An arginine stands out from a helix otherwise rich in alanine and other hydrophobic residues on the target, the CRISPR-associated endoribonuclease Cas2 from Burkholderiales. An 80-residue minibinder is modelled against this helix and the nearby N-terminal loop. All structures and binding effects here come from computation, and none is an experimental finding.

Target sequence: MSQHATAQWLVTYDIADPRRLSRLFKYLKKNGVPVQYSVFLVEASAIRMAAMMVQIDSIIHPQADDVRAYCLPDTLWQATLGKSILPADTLPGNDFLLR

Starting binder sequence: NNSGEPPSLKEIIRAAQVIARYYREKGLEGSGPLSQEEIRRVLEENGYNPDAQSELIEDLSDLNYKQVMKYVKLLKEMEQ

Modelled complex:
């Protein structure tokens, strides 16, 4: 895959401090959509995601917090069960197979 | 360069290093991020096509010097 091609990423986090959590959440809302508690979906190239991870690094505490980014494959299968925490169609411009 | 293709990861790393060097040469390590216009000019002066590097320019304009250095480190890790 080209490192310049836009891809979809799951960015997951576990932040120990409420103020850092609020700052990280605000940052991630500018760049993606929440899909579950502590999980965002972000559309970005790998180069752009690296820049975002640098910005996130300035927000978090390295001994207390955990942030990870996973590049999703182009052919993503997903399934959902139970009550949705977020509204349907949380991904602007893209439709996943929900339900 | 002026090809229609996106720059290689190695070219992006070298361009980012040019910007990091500019911070040091101008004594801007303690300043905020450079503007996109400044970054474009510095890259052009160093033989890069700023239009081919538009994504890098956007990304760098949000980073201060210390963050640029971390960015270069991450990009190098991607190369491996």
């Amino acid at each position: 895959m080209s490192q310049h091609a836009t891809a979809q990423w799951l960015v997951t986090y576990d932040i120990a401090d409420p103020r850092r959590l609020s700052r990280l959440f605000k940052y991630l809302k500018k760049n993606g959509v929440p899909v579950q508690y502590s999980v965002f979906l972000v559309e970005a190239s790998a180069i752009r995601m690296a820049a975002m991870m640098v910005q996130i690094d300035s927000i978090i505490h390295p001994q207390a917090d955990d942030v990870r980014a996973y590049c999703l494959p182009d052919t993503l299968w997903q399934a959902t069960l139970g009550k949705s925490i977020l509204p349907a169609d949380t991904l602007p411009g893209n439709d996943f197979l929900l339900r | 360069n002026n090809s229609g293709e996106p720059p290689s990861l190695k070219e992006i790393i070298r361009a980012a290093q040019v910007i990091a060097r500019y911070y040091r040469e101008k004594g801007l390590e303690g300043s905020g991020p450079l503007s996109q216009e400044e970054i474009r000019r510095v890259l052009e002066e160093n033989g890069y096509n700023p239009d081919a590097q538009s994504e890098l320019i956007e990304d760098l304009s949000d980073l201060n010097y210390k963050q640029v250095m971390k960015y270069v480190k991450l990009l190098k890790e991607m190369e491996q």

The binder's helix 3 faces that arginine, target R48, while its helix 4 runs along target A46, I47, A50, A51 and V54. Each step mutates the reference, the best design so far, and is compared with it. Mutations are always in the binder, and target residues are marked as such.

Step 1 makes L9K and L74M. L9, in helix 1, only grazes target Q3 and I47, and L74, in helix 4, rests on target A50. The variant scores below the reference. M74 keeps that contact and adds target M53, but K9 finds no steady partner. A charge at the edge of a hydrophobic patch may cost more than the methionine gains.

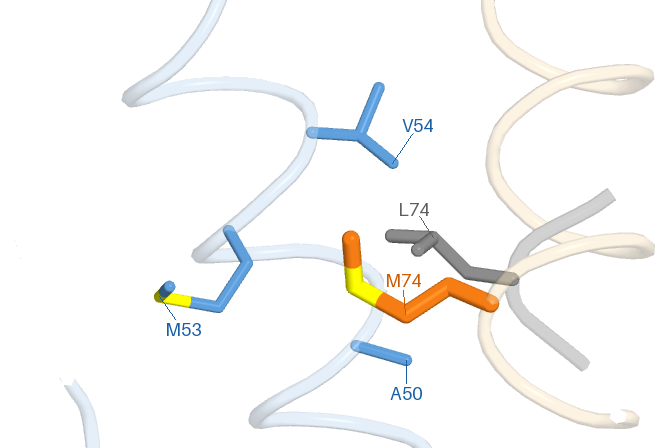
L74M with target A50, M53 and V54; in close-ups the old side chain is gray, the new one orange and the target blue. These views use one predicted model apiece and draw its polar contacts as dashes; the discussion ignores those that don't recur across predictions.

Step 2 combines P7A, E55G and L75F. Loop residue P7 lies against target H4 and hydrogen-bonds to it through the backbone. E55, in helix 3, hydrogen-bonds to target S45 and leans on target R48, while L75, in helix 4, touches target I47. The result is a far poorer predicted binder. It cannot be placed reliably on the target, so its contacts are unknown. Glycine both removes the side-chain hydrogen bond and tends to loosen a helix, which may contribute.

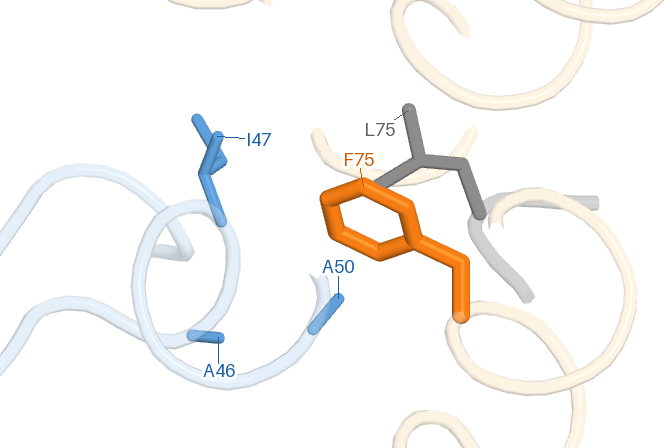
L75F with target A46, I47 and A50.

Step 3 tries I12T, D59T and L75F. I12, in helix 1, touches target H4 and I47, as L75 does the latter. D59, in helix 3, forms a salt bridge with target R48 and also meets target A51. The modelled interaction gets much weaker, again without a trustworthy binding geometry. L75F is common to this step and the previous one, so its bulk is a suspect, though the threonines also remove hydrophobic surface and a charge.

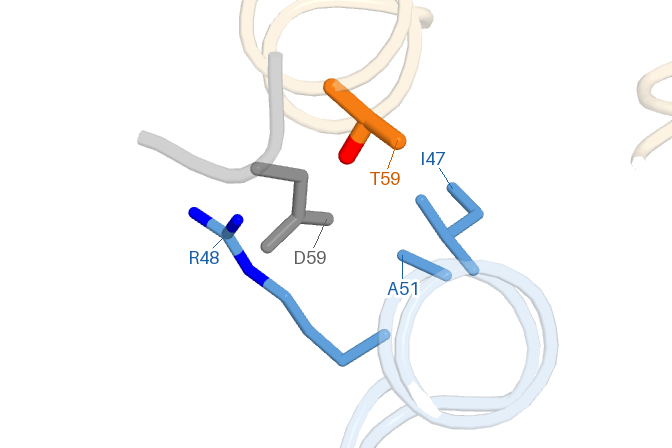
D59T with target I47, R48 and A51.

Step 4 pairs E58R with L74F. E58, in helix 3, is salt-bridged to target R48, and L74 sits on target A50. This design is expected to be a weaker binder. R58 has no lasting contact, F74 shifts to target M53 and V54, and binder Y71 loses its hydrogen bond to the backbone of target I47. Charge reversal near the arginine or a ring that displaces helix 4 could be responsible.

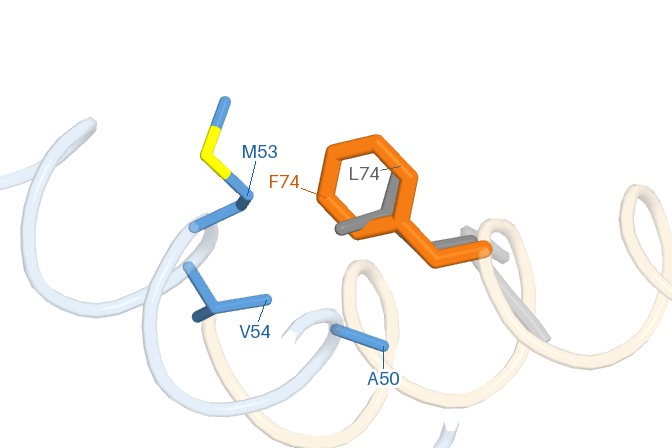
L74F with target A50, M53 and V54.

Step 5 brings in D59E, N64D and L74I. D59 contacts target R48 and A51, loop residue N64 has no steady partner, and L74 touches target A50. Together they are predicted to stabilize the complex, and all three enter the reference. E59 keeps the salt bridge, D64 stays off the target, and I74 spans target A50, M53 and V54. Elsewhere, binder M78 reaches target W9, binder L75 meets target A50 and binder E55 meets target I47, although binder E58 loses its salt bridge. Broader hydrophobic contact along helix 4 is a plausible explanation, but no mutation is isolated.

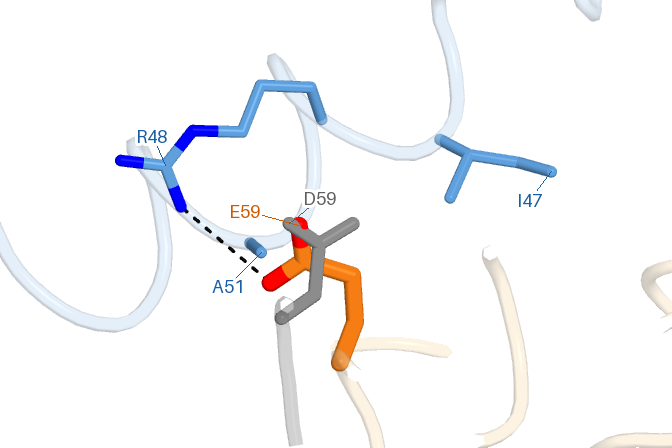
D59E with target I47, R48 and A51.

Step 6 introduces L9M and L63M. L9 now touches target Q3 and makes a backbone hydrogen bond to it, while loop residue L63 just brushes target V54 and Q55. The pair scores above the reference and is carried forward. M9 stays against target Q3 without the hydrogen bond, and M63 settles on target A51. Flexible, unbranched methionines may reach surface that the leucines fit less well.

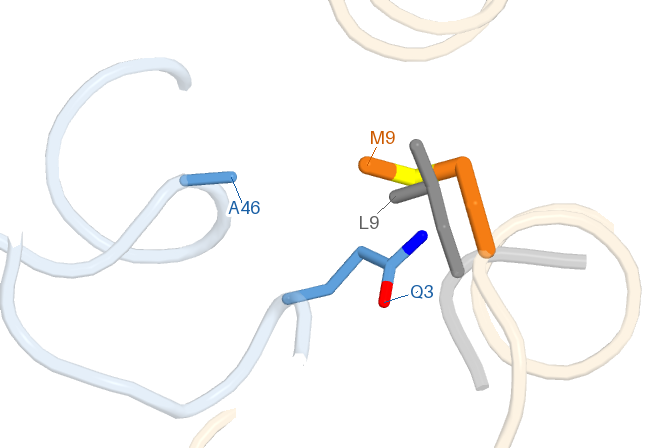
L9M with target Q3 and A46.

Step 7 makes P7A and Y71W. P7 lies on target H4. Y71, in helix 4, covers target A50, A51 and V54 and hydrogen-bonds to the backbone of target I47. The variant is a poorer predicted binder. W71 retains all of this, and A7 makes a backbone hydrogen bond to target H4, so the mutated sites do not explain the drop. Binder I12 and E59 lose contact with target Q3 and A51 respectively, perhaps because the larger ring shifts the fit.

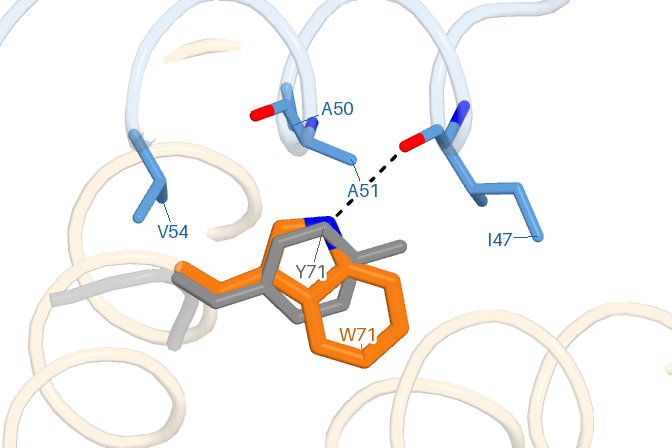
Y71W with target I47, A50, A51 and V54.

Step 8 tests E55F and I74L. E55 hydrogen-bonds to target S45 and touches target I47, and I74 spreads over target A50, M53 and V54. The mutations are predicted to destabilize the complex severely. F55 lies against target I47 and R48 but cannot make the hydrogen bond, and L74 keeps only target M53. Both losses probably matter.

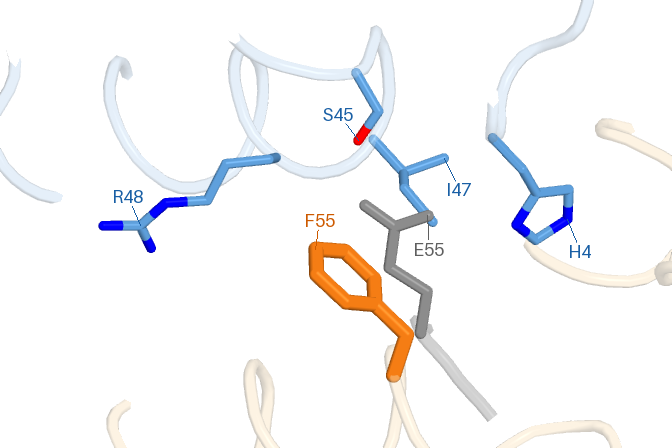
E55F with target H4, S45, I47 and R48.

Step 9 applies E59V and Q67A. E59 bridges to target R48 and touches target A51, while Q67, in helix 4, rests on target V54. The modelled interaction is essentially unchanged, and the reference stays. V59 trades the salt bridge for nonpolar contact with target I47, R48 and A51, and A67 hardly reaches target V54. The new contact may offset the losses, or neither original side chain contributes much.

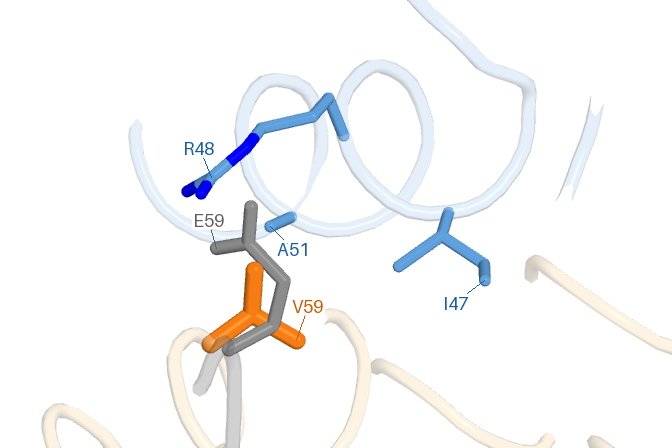
E59V with target I47, R48 and A51.

Step 10 joins K70L and Y71M. K70, in helix 4, lies along target V54 and forms a salt bridge with target D57. Y71 covers target A50, A51 and V54, with its hydrogen bond to target I47. The design is expected to be a stronger binder and becomes the reference. L70 touches target V54 and D57, M71 nestles among target I47, A50, A51 and V54, and binder M63 gains target V54. Both polar interactions are gone, suggesting that close hydrophobic fit is worth more here: alanines leave room for a side chain to approach and offer it no polar side-chain partner.

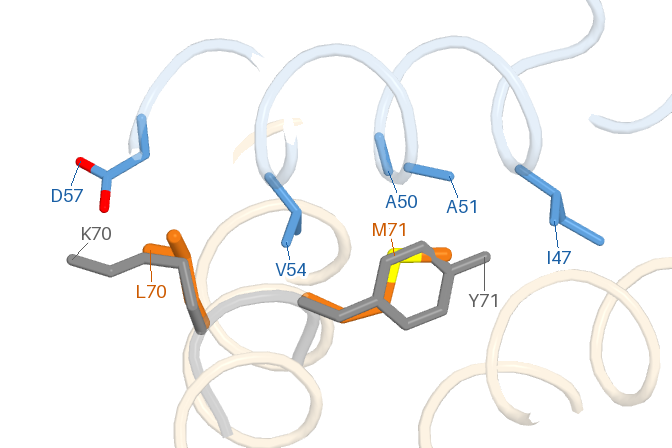
Y71M and K70L with target I47, A50, A51, V54 and D57.

Step 11 makes E55R and M78F. E55 holds target S45 and I47, and M78, in helix 4, contacts target W9, A46, M49 and A50. The variant scores far below the reference. F78 keeps the same neighbours, but R55 has no stable contact, and binder E59 and M63 both lose target A51. The missing hydrogen bond and a positive charge near target R48 are likely causes, though the rigid ring may share the blame.

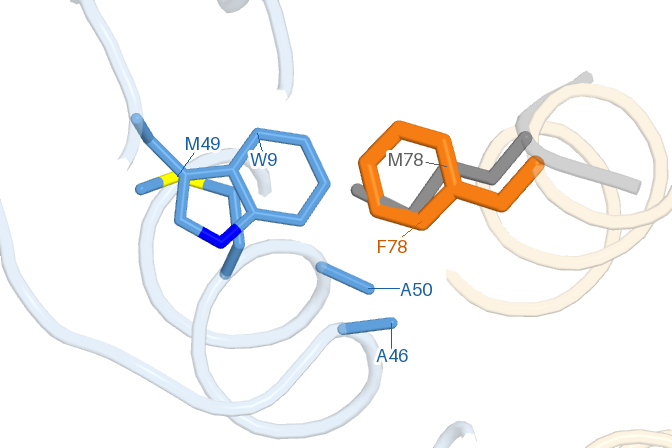
M78F with target W9, A46, M49 and A50.

Step 12 changes two residues without steady target contacts, through S3P in the N-terminal loop and D62T in helix 3. Predicted binding stays about level, so neither is kept. The new side chains also remain off the target, which probably explains the tolerance. Binder E55 gains a hydrogen bond to target S2, to no evident benefit.

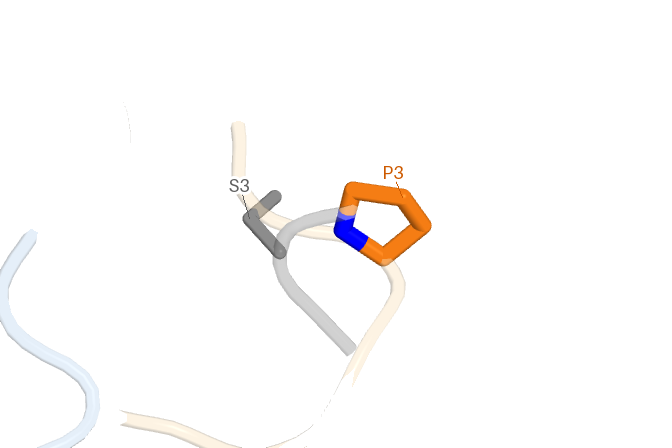
S3P, with no target residue near enough to be drawn.

Step 13 combines L56Y, Q67M and M71L. L56, in helix 3, skims target I47, Q67 touches target V54, and M71 spans target I47, A50, A51 and V54. This is a much poorer predicted binder. Y56 and M67 contact the target much as before, but L71 retains only target A50 and V54, and binder E55 lets go of target S45 and I47. Leucine may lack methionine's reach, or the tyrosine may disturb the neighbouring E55.

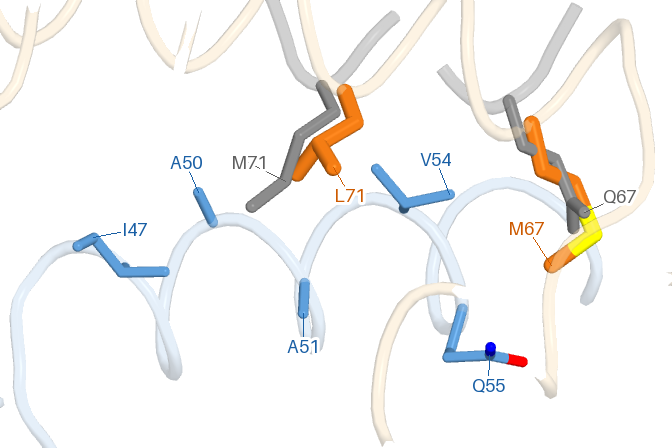
M71L and Q67M with target I47, A50, A51, V54 and Q55.

Step 14 tries E59K and Q67R. E59 pairs with target R48 and touches target A51, and Q67 lies on target V54. The variant scores about the same as the reference, which stands. K59 keeps target A51 without the salt bridge, and R67 keeps target V54. Taken with step 9, this suggests that the charge at binder position 59 is dispensable.

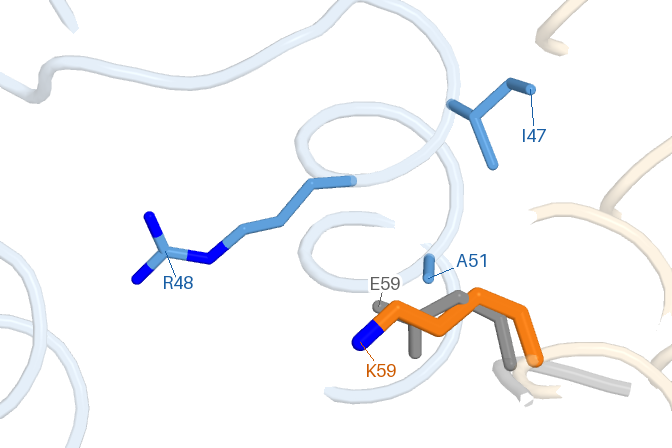
E59K with target I47, R48 and A51.

Step 15 makes L56A, E59Q and L70R. L56 is in marginal contact with target I47, E59 meets target R48 and A51, and L70 lies against target V54 and D57. The modelled interaction weakens sharply. A56 remains marginal, Q59 keeps only target A51, and R70 touches target V54 while forming a salt bridge with target D57. Since losing the bridge at binder position 59 is tolerated earlier, the likelier costs are a charge replacing L70 or lost support within the binder from L56.

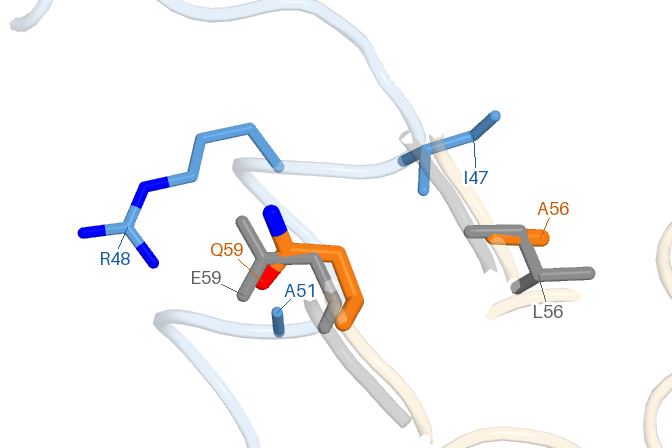
E59Q and L56A with target I47, R48 and A51.

Step 16 introduces P7V, E55R and L70E. P7 now only grazes target H4, E55 engages target S45 and I47, and L70 contacts target V54 and D57. The design is expected to be a far weaker binder. V7 merely brushes target Q3, and R55 does the same to target H4 and S45. E70 puts a negative charge beside target D57, while binder M71 loses target A51 and V54. Repulsion and the lost hydrogen bond plausibly add up.

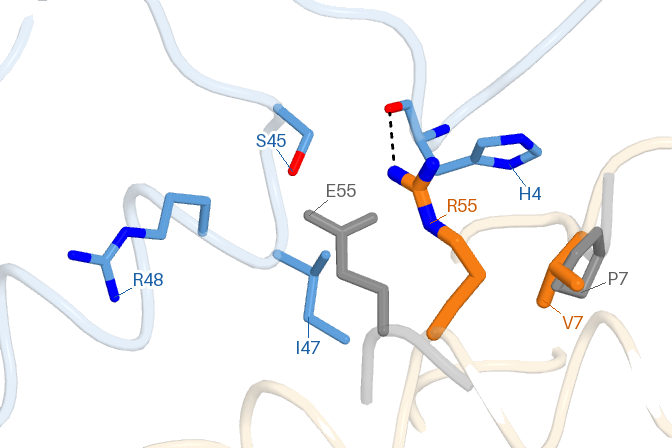
E55R and P7V with target H4, S45, I47 and R48.

Step 17 applies E55L, M71V and M78L. E55 hydrogen-bonds to target S45, M71 covers the stretch from target I47 to V54, and M78 touches target W9, A46, M49 and A50. The set is predicted to destabilize the complex greatly, and no dependable arrangement emerges. Removing the hydrogen bond while shortening both methionines probably leaves too little to seat the binder.

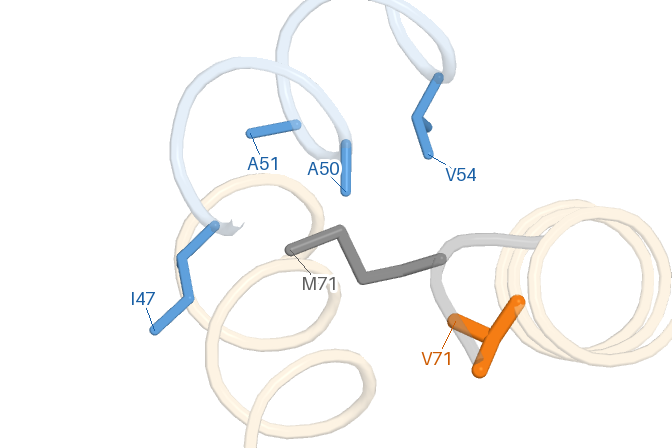
M71V with target I47, A50, A51 and V54.

Step 18 pairs E59D with L75V. E59 contacts target R48 and A51, and L75 rests on target A50. The variant scores far below the reference. D59 preserves the salt bridge and the alanine contact, whereas V75 scarcely reaches target A50 and binder M71 loses target I47 and A51. The shorter valine may unseat helix 4, although an effect of the shorter acid cannot be excluded.

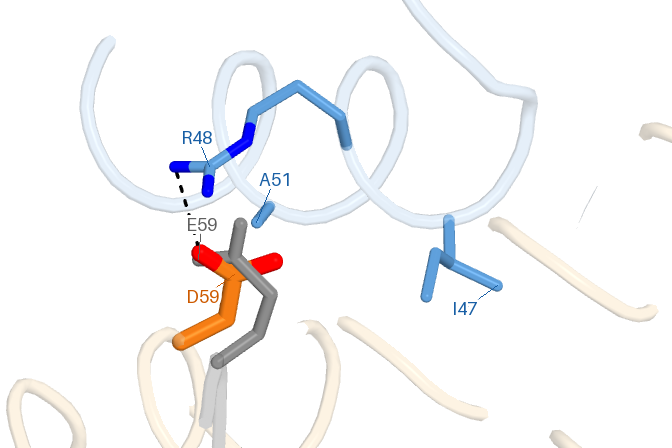
E59D with target I47, R48 and A51.

The best design overall is the reference from step 10, carrying L9M, D59E, L63M, N64D, K70L, Y71M and L74I. It is a far better predicted binder than the start, and its interface is modelled with confidence.

Final binder sequence: NNSGEPPSMKEIIRAAQVIARYYREKGLEGSGPLSQEEIRRVLEENGYNPDAQSELIEELSDMDYKQVMLMVKILKEMEQ

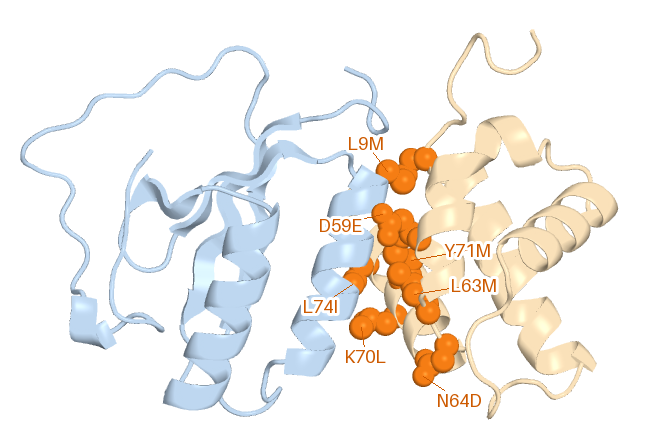
The final complex, with the target pale blue, the binder pale orange and side chains that differ from the start as orange spheres.

The predictions favor a continuous aliphatic face over the target's helix, with the caveat that every step changes several residues at once. Binder helix 4 carries most of it: methionine at 71 over target I47, A50, A51 and V54, isoleucine at 74 over target A50, M53 and V54, and methionine at 78 beside target W9. Leucines at binder positions 70 and 75 and methionine at 63 extend this face, and methionine at 9 meets target Q3.

The polar contact to preserve is from binder E55 to target S45, since every variant replacing that glutamate scores far lower. Salt bridges to target R48 and D57 appear optional, and binder positions 59 and 67 accept varied side chains. The predictions argue against larger aromatic rings at binder positions 71, 74, 75 and 78, shorter side chains at 71 and 75, and charges at 9 and 70, particularly an acid facing target D57.